# Reshaping a nanobody against a cyclophilin-like domain

The target is a cyclophilin-like domain-containing protein from Alteromonadales, and the sequence used may be just one domain of it. Its site is formed mostly by strands, with a few loop residues, and mixes aromatic side chains with charged and polar ones.

Target sequence: MLVIQVGEHTLTADFADNSSAAALQQKLQQGPVTIDMRDYGGMEKVGDLGFTLPRNDEQMDTEAGDIILYLGKAFVIYYDHNSWSLTRLARVNNVSAAEMKRILTGQQLSVTLSLAE

Starting nanobody: QVQLQESGGGLVQPGGSLRLSCAASGDLGSDYDMGWYRQSPGKQRELVATIYDDGGTNHVYSVKGRFTISRENAKNAWYLQMNSLKPEDTGVYYCHARLLFAPPSWGQGTQVTVSS

Residues are numbered sequentially along each chain, without an antibody numbering scheme. All structures and changes in binding are computed, and none is confirmed by measurement. Each variant is built on and compared with the incumbent, the best design so far.

## Arg98Phe

Q: In the binder's CDR3, Arg98 lies against target Tyr40, Tyr70 and Trp84 and forms a salt bridge with Glu44. How does predicted affinity change with Arg98Phe?

A: It falls steeply, and the variant has no reliable modelled pose. Phenylalanine could suit aromatic neighbours, but it offers nothing to the target's Glu44, which may explain the loss.

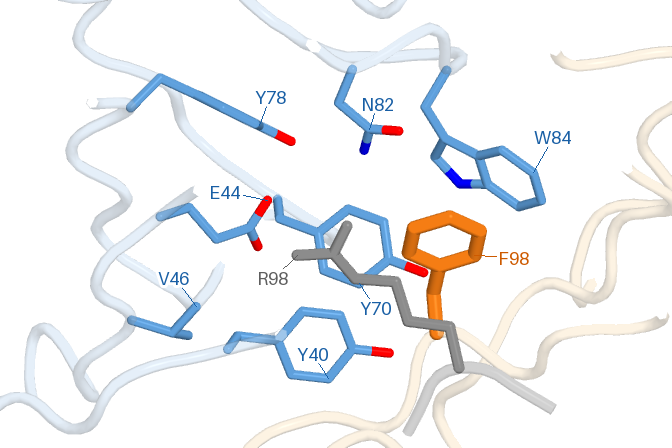
Arg98Phe near Tyr40, Glu44, Tyr70 and Trp84, with the old side chain gray, the new one orange and target residues blue. Only one of the repeated predictions is pictured each time, with dashes for its possible hydrogen bonds; the text goes by what most predictions agree on, which may be fewer bonds.

## Asp33Gly and Thr50Val

Q: Binder Asp33, in CDR1, touches and hydrogen-bonds to target Tyr70 and Trp84, while Thr50, in CDR2, rests on Trp84. Can a variant with Asp33Gly and Thr50Val out-bind the incumbent in the model?

A: Yes, it can, and it becomes the incumbent. Gly33 bonds to target Tyr70 through its backbone, Val50 meets Trp84 and Ser85, and binder Tyr37 now reaches Ser83 and Trp84. Binder Tyr52 trades target Gln59 and Trp84 for Asp57, and binder Asp53 loses its salt bridge to Arg55. Less polar surroundings may suit the target's tryptophan, but neither replacement can be credited alone.

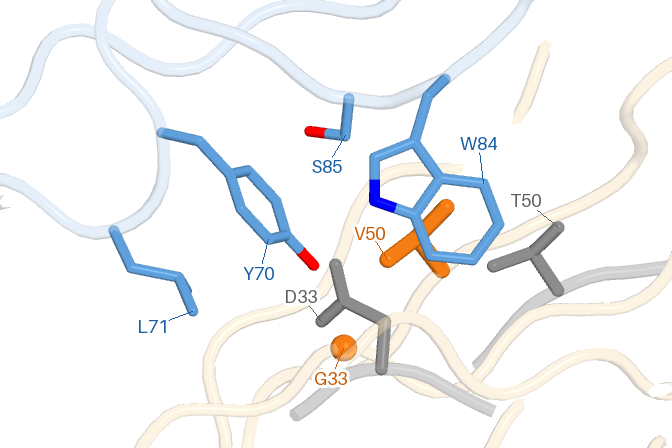
Asp33Gly and Thr50Val beside target Tyr70, Leu71, Trp84 and Ser85.

## Arg98Tyr

Q: Binder Arg98 keeps its earlier contacts and now also hydrogen-bonds to target Tyr78 and, through backbone, to Tyr70. Is Arg98Tyr a predicted improvement over the incumbent?

A: No, it is a long step backward, and the model cannot place the binder with confidence. A hydroxyl on the ring apparently cannot stand in for arginine's charged, flexible reach toward target Glu44.

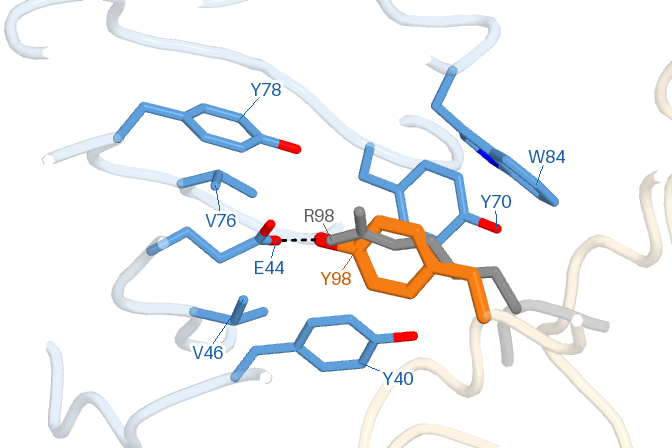
Arg98Tyr among target Tyr40, Glu44, Tyr70, Tyr78 and Trp84.

## His59Asn

Q: Binder His59, in CDR2, makes no lasting contact with the target. With His59Asn, is predicted binding tightened or loosened?

A: Seemingly neither, so the incumbent stays. Asparagine also finds no steady partner, which suggests that this side chain contributes little to the interface.

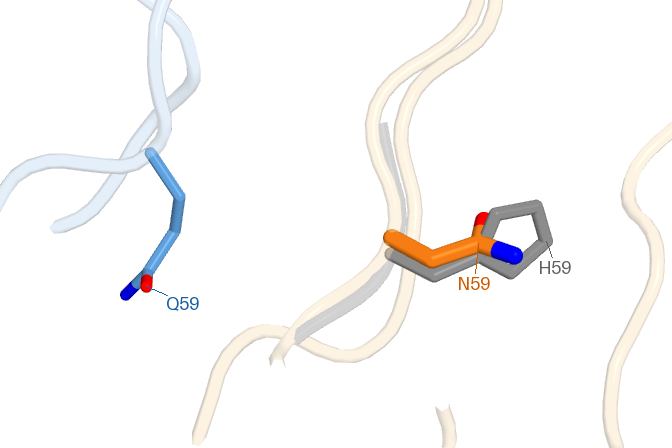
His59Asn in the binder, with the target's Gln59 drawn.

## Leu100Phe

Q: Binder Leu100, in CDR3, sits against target Leu71 and Lys73. Is Leu100Phe predicted to bind less well than the incumbent?

A: Yes, weaker binding is predicted. The new ring touches target Asp48, Lys73 and Ala74 but leaves Leu71, and neighbouring binder Phe101 loses Val46, Gly47 and Ala74. The larger side chain probably displaces its neighbour from a good position.

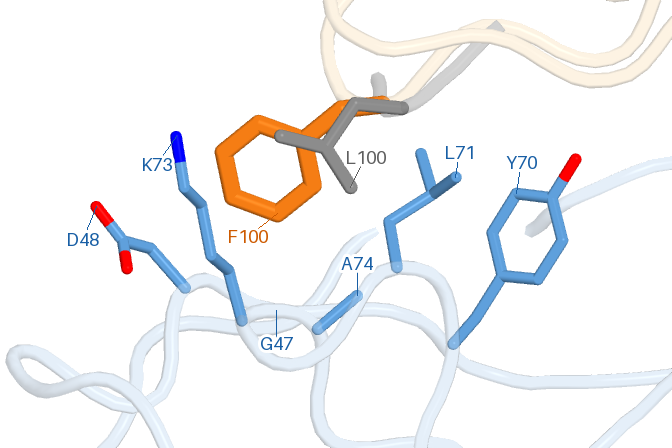
Leu100Phe near target Asp48, Leu71, Lys73 and Ala74.

## Arg98His

Q: Binder Arg98 pairs with target Glu44 amid Tyr40, Tyr70, Tyr78 and Trp84. What does Arg98His do to predicted affinity?

A: It drops sharply. Histidine still touches target Tyr40, Tyr70 and Trp84 and hydrogen-bonds to Tyr40 and Glu44, but the salt bridge and the Tyr78 bond disappear. Binder Phe101 also slips off Val46 and Gly47. A shorter, mostly neutral side chain seems inadequate here, even when it can form hydrogen bonds.

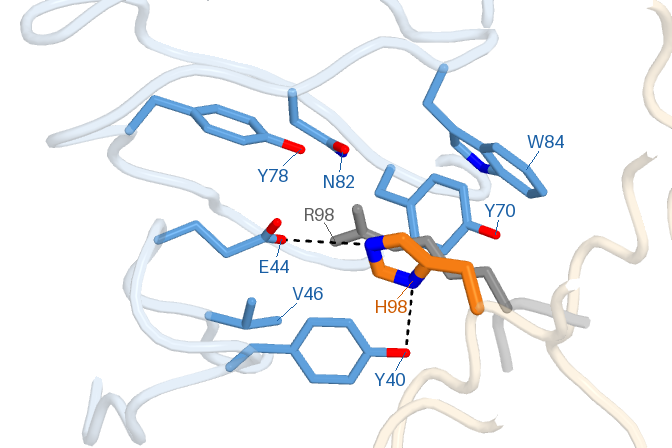
Arg98His with target Tyr40, Glu44, Tyr70, Tyr78 and Trp84.

## Val50Tyr

Q: Binder Val50 nestles against target Trp84 and Ser85. Can the Val50Tyr variant out-bind the incumbent in the prediction?

A: No, it falls far short. Tyrosine keeps both contacts and hydrogen-bonds to target Ser85, but binder Tyr52 and Asn58 each lose a bond to that serine, and Tyr52 shifts from Asp57 toward Tyr70 and Trp84. The bulky ring likely crowds the rest of CDR2.

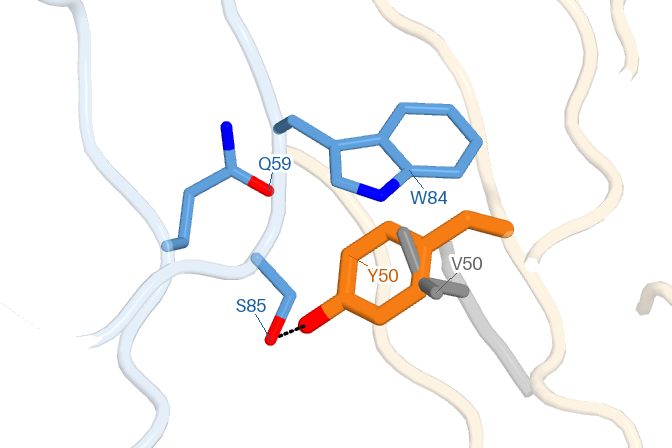
Val50Tyr next to target Gln59, Trp84 and Ser85.

## Tyr32Val

Q: Binder Tyr32, in CDR1, only grazes target Tyr70 and Leu71. Does Tyr32Val improve on the incumbent's predicted binding?

A: No, it is on par and is not kept. Valine brushes the same residues, while small gains and losses elsewhere appear to cancel. The tyrosine ring seems to supply little direct contact.

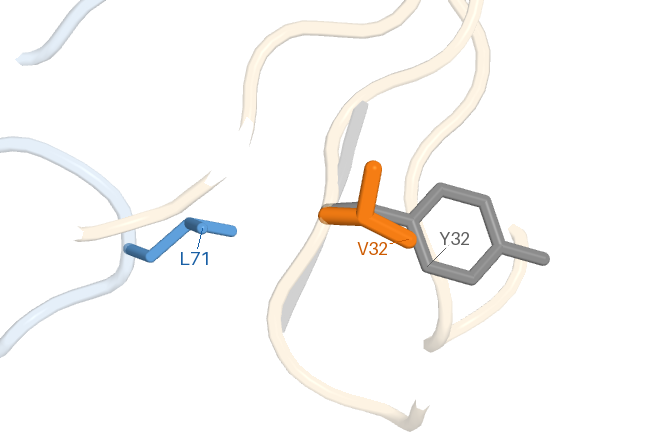
Tyr32Val with target Leu71.

## Asp31Asn

Q: Binder Asp31, in CDR1, forms a salt bridge with target Lys73. Does Asp31Asn tighten or loosen modelled binding?

A: Neither, by the look of it, and aspartate stays. Asparagine hydrogen-bonds to the same lysine, suggesting that a neutral group of similar shape serves about as well as the charge.

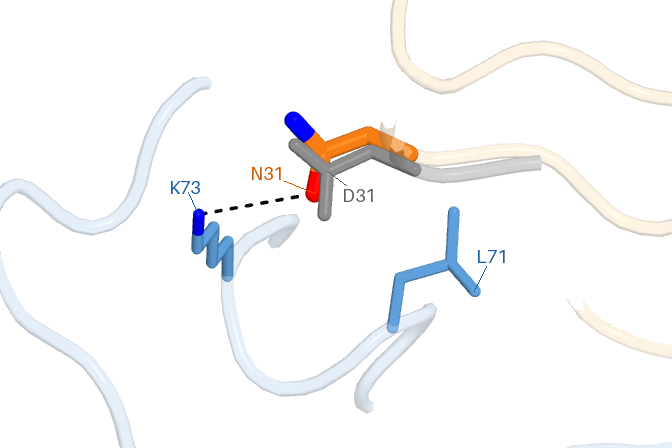
Asp31Asn beside target Leu71 and Lys73.

## Tyr52Leu

Q: Binder Tyr52, in CDR2, touches target Asp57, Leu71 and Ser85 and hydrogen-bonds to that serine. Would one expect Tyr52Leu to bind less well?

A: No; much better binding is predicted, and this variant becomes the incumbent. Leucine touches the same residues without the hydrogen bonds. Binder Asp53 regains its salt bridge to target Arg55 and binder Leu100 reaches Tyr70, although binder Asp54 comes close to the like-charged Asp57. A smaller hydrophobic side chain plausibly lets CDR2 settle more snugly.

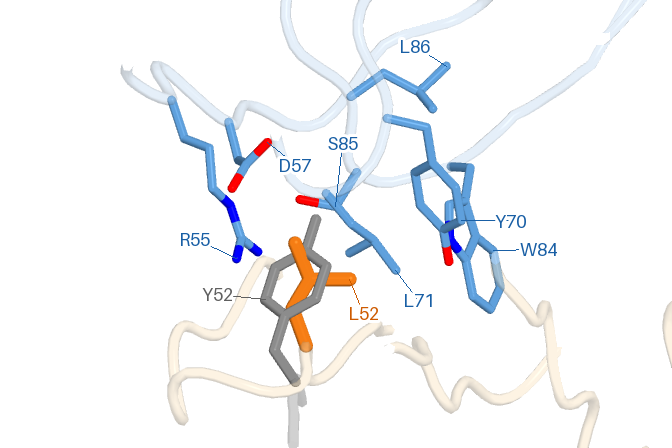
Tyr52Leu among target Arg55, Asp57, Leu71 and Ser85.

## Asn58Thr and Arg98Leu

Q: Binder Asn58, in CDR2, touches target Glu58 and Gln59 and hydrogen-bonds to Ser85. Binder Arg98 engages Glu44, Tyr70, Tyr78 and Trp84. What change in predicted affinity follows from Asn58Thr with Arg98Leu?

A: It plunges, and no trustworthy pose emerges. Losing arginine is the likelier cause, given the other variants at that position, but the effect of Asn58Thr cannot be separated out.

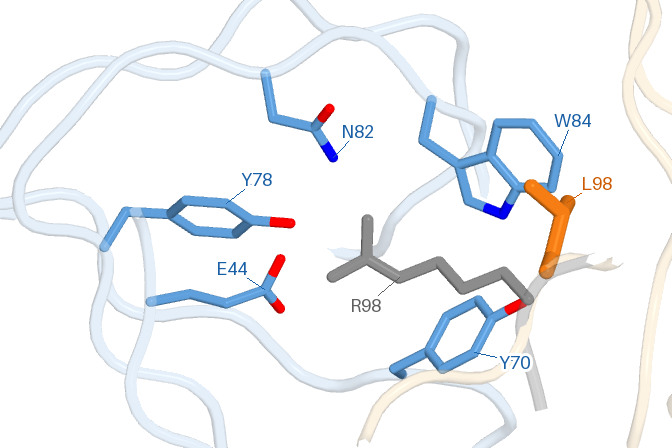
Arg98Leu, with the variant laid onto the earlier design's pose, near target Glu44, Tyr70, Tyr78 and Trp84.

## Ala102Lys

Q: Binder Ala102, in CDR3, makes a backbone hydrogen bond to target Tyr40. Can Ala102Lys out-bind the incumbent computationally?

A: No, it ties, and alanine is retained. The backbone bond survives amid some reshuffling of nearby CDR3 contacts. Lysine's side chain finds no partner, which probably explains the indifference.

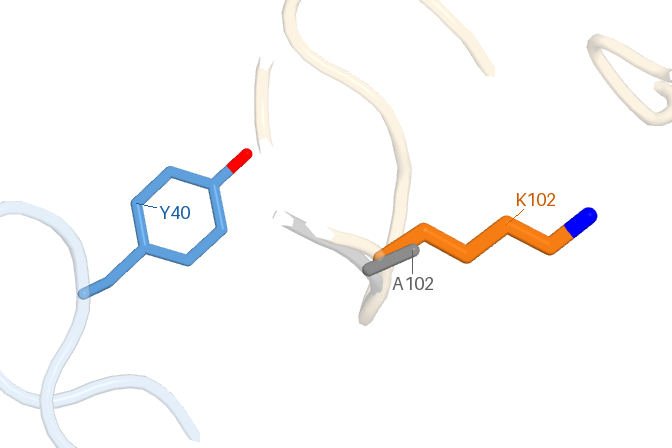
Ala102Lys with target Tyr40.

## Asp31Thr

Q: Binder Asp31 is still paired with target Lys73. Is Asp31Thr a predicted improvement?

A: No, it is a major step backward. Threonine holds no steady contact, binder Leu100 loses target Tyr70 and Ala74, and binder Asn58 loses Gln59, despite added CDR3 contact with Tyr40. Lost charge alone is an unlikely cause, since asparagine is tolerated. The short, branched side chain may unsettle the loop.

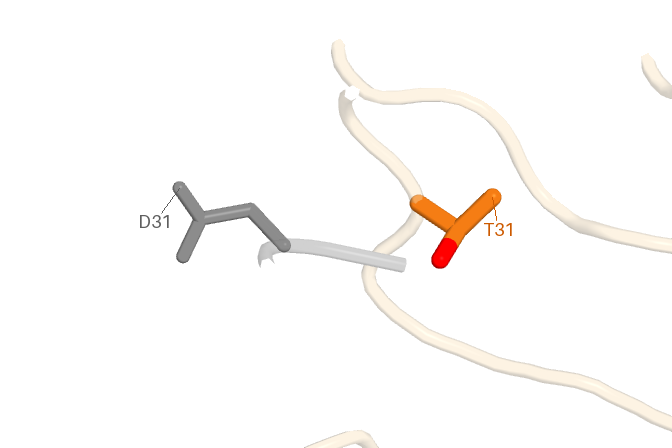
Asp31Thr, with the old binder laid onto the new pose and no target residue near enough to draw.

## Asp31Asn with Leu52 in place

Q: The salt bridge from binder Asp31 to target Lys73 now belongs to an incumbent carrying Leu52. Is predicted binding tightened or loosened by Asp31Asn here?

A: Seemingly neither, so the incumbent stands. This time asparagine only skims target Leu71 and Lys73, and binder Leu100 loses Tyr70 and Ala74. Those same Leu100 losses therefore cannot, by themselves, explain the threonine result.

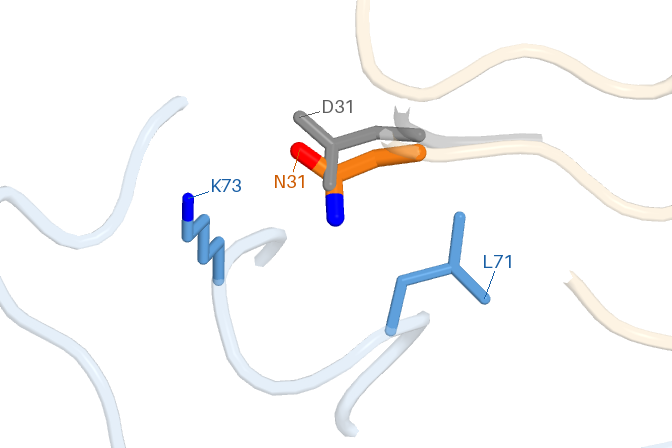
Asp31Asn near target Leu71 and Lys73.

## Asp31Ser

Q: Asp31Ser also replaces the binder's partner for target Lys73. Is this variant expected to bind less well than the incumbent?

A: Yes, weaker binding is predicted, though the drop is smaller than with threonine. Serine makes only faint contact with target Leu71 and none with Lys73. The size and shape shared by aspartate and asparagine may matter more than charge, although the contacts do not fully account for the differences.

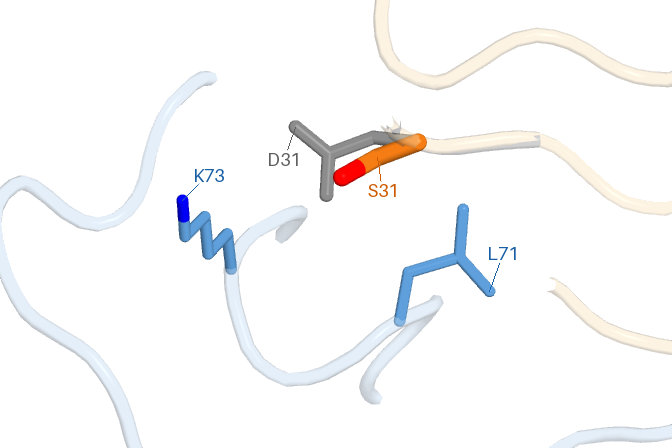
Asp31Ser with target Leu71 and Lys73.

## Tyr32Trp

Q: Binder Tyr32 remains at the fringe of target Tyr70 and Leu71. How does predicted affinity respond to Tyr32Trp?

A: It rises, and the variant becomes the incumbent. Tryptophan itself still hardly meets the target. Elsewhere, binder Asp31 settles against Lys73, Asp54 against Arg55 and Arg98 against Tyr40, while Phe101 loses a backbone bond to Tyr40. Since valine makes no difference here, the larger ring may help indirectly by bracing the loops.

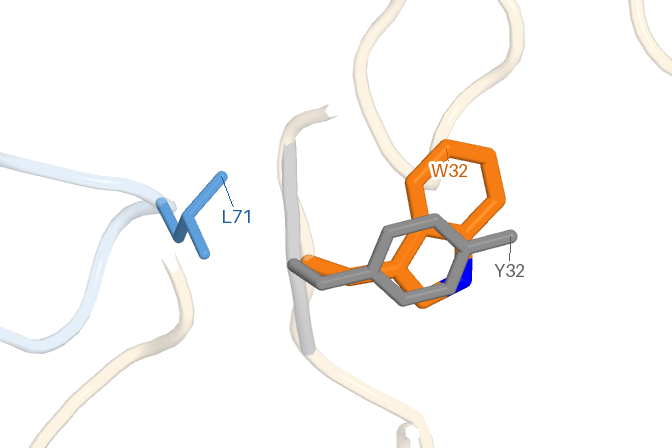
Tyr32Trp beside target Leu71.

## What this target wants from a binder

The best design carries Tyr32Trp, Asp33Gly, Thr50Val and Tyr52Leu. It is predicted to bind far better than the starting nanobody, with a confidently modelled interface.

Final nanobody: QVQLQESGGGLVQPGGSLRLSCAASGDLGSDWGMGWYRQSPGKQRELVAVILDDGGTNHVYSVKGRFTISRENAKNAWYLQMNSLKPEDTGVYYCHARLLFAPPSWGQGTQVTVSS

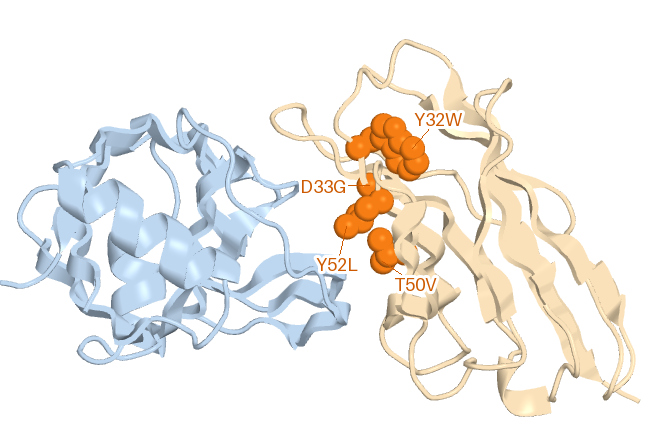
The whole final complex, with the target pale blue, the binder pale orange and side chains that differ from the start as orange spheres.

Above all, the predictions favor arginine at binder position 98, where it pairs with target Glu44 amid Tyr40, Tyr70, Tyr78 and Trp84. Every variant lacking it fares far worse. Further along CDR3, they prefer Leu100 to phenylalanine, leaving binder Phe101 against target Val46, Gly47, Asp48 and Ala74.

Around target Leu71, Trp84 and Ser85, they favor modest hydrophobic side chains: Leu52, and Val50 together with Gly33. Tyrosine at binder position 50 or 52 is best avoided, despite its extra hydrogen bonding. Binder Asp53 and Asp54 complement target Arg55 in the final model, though neither is tested by replacement.

In CDR1, the predictions favor aspartate or asparagine over serine or threonine at position 31, near target Lys73, and tryptophan at position 32. Binder positions 59 and 102 appear indifferent to the replacements tried.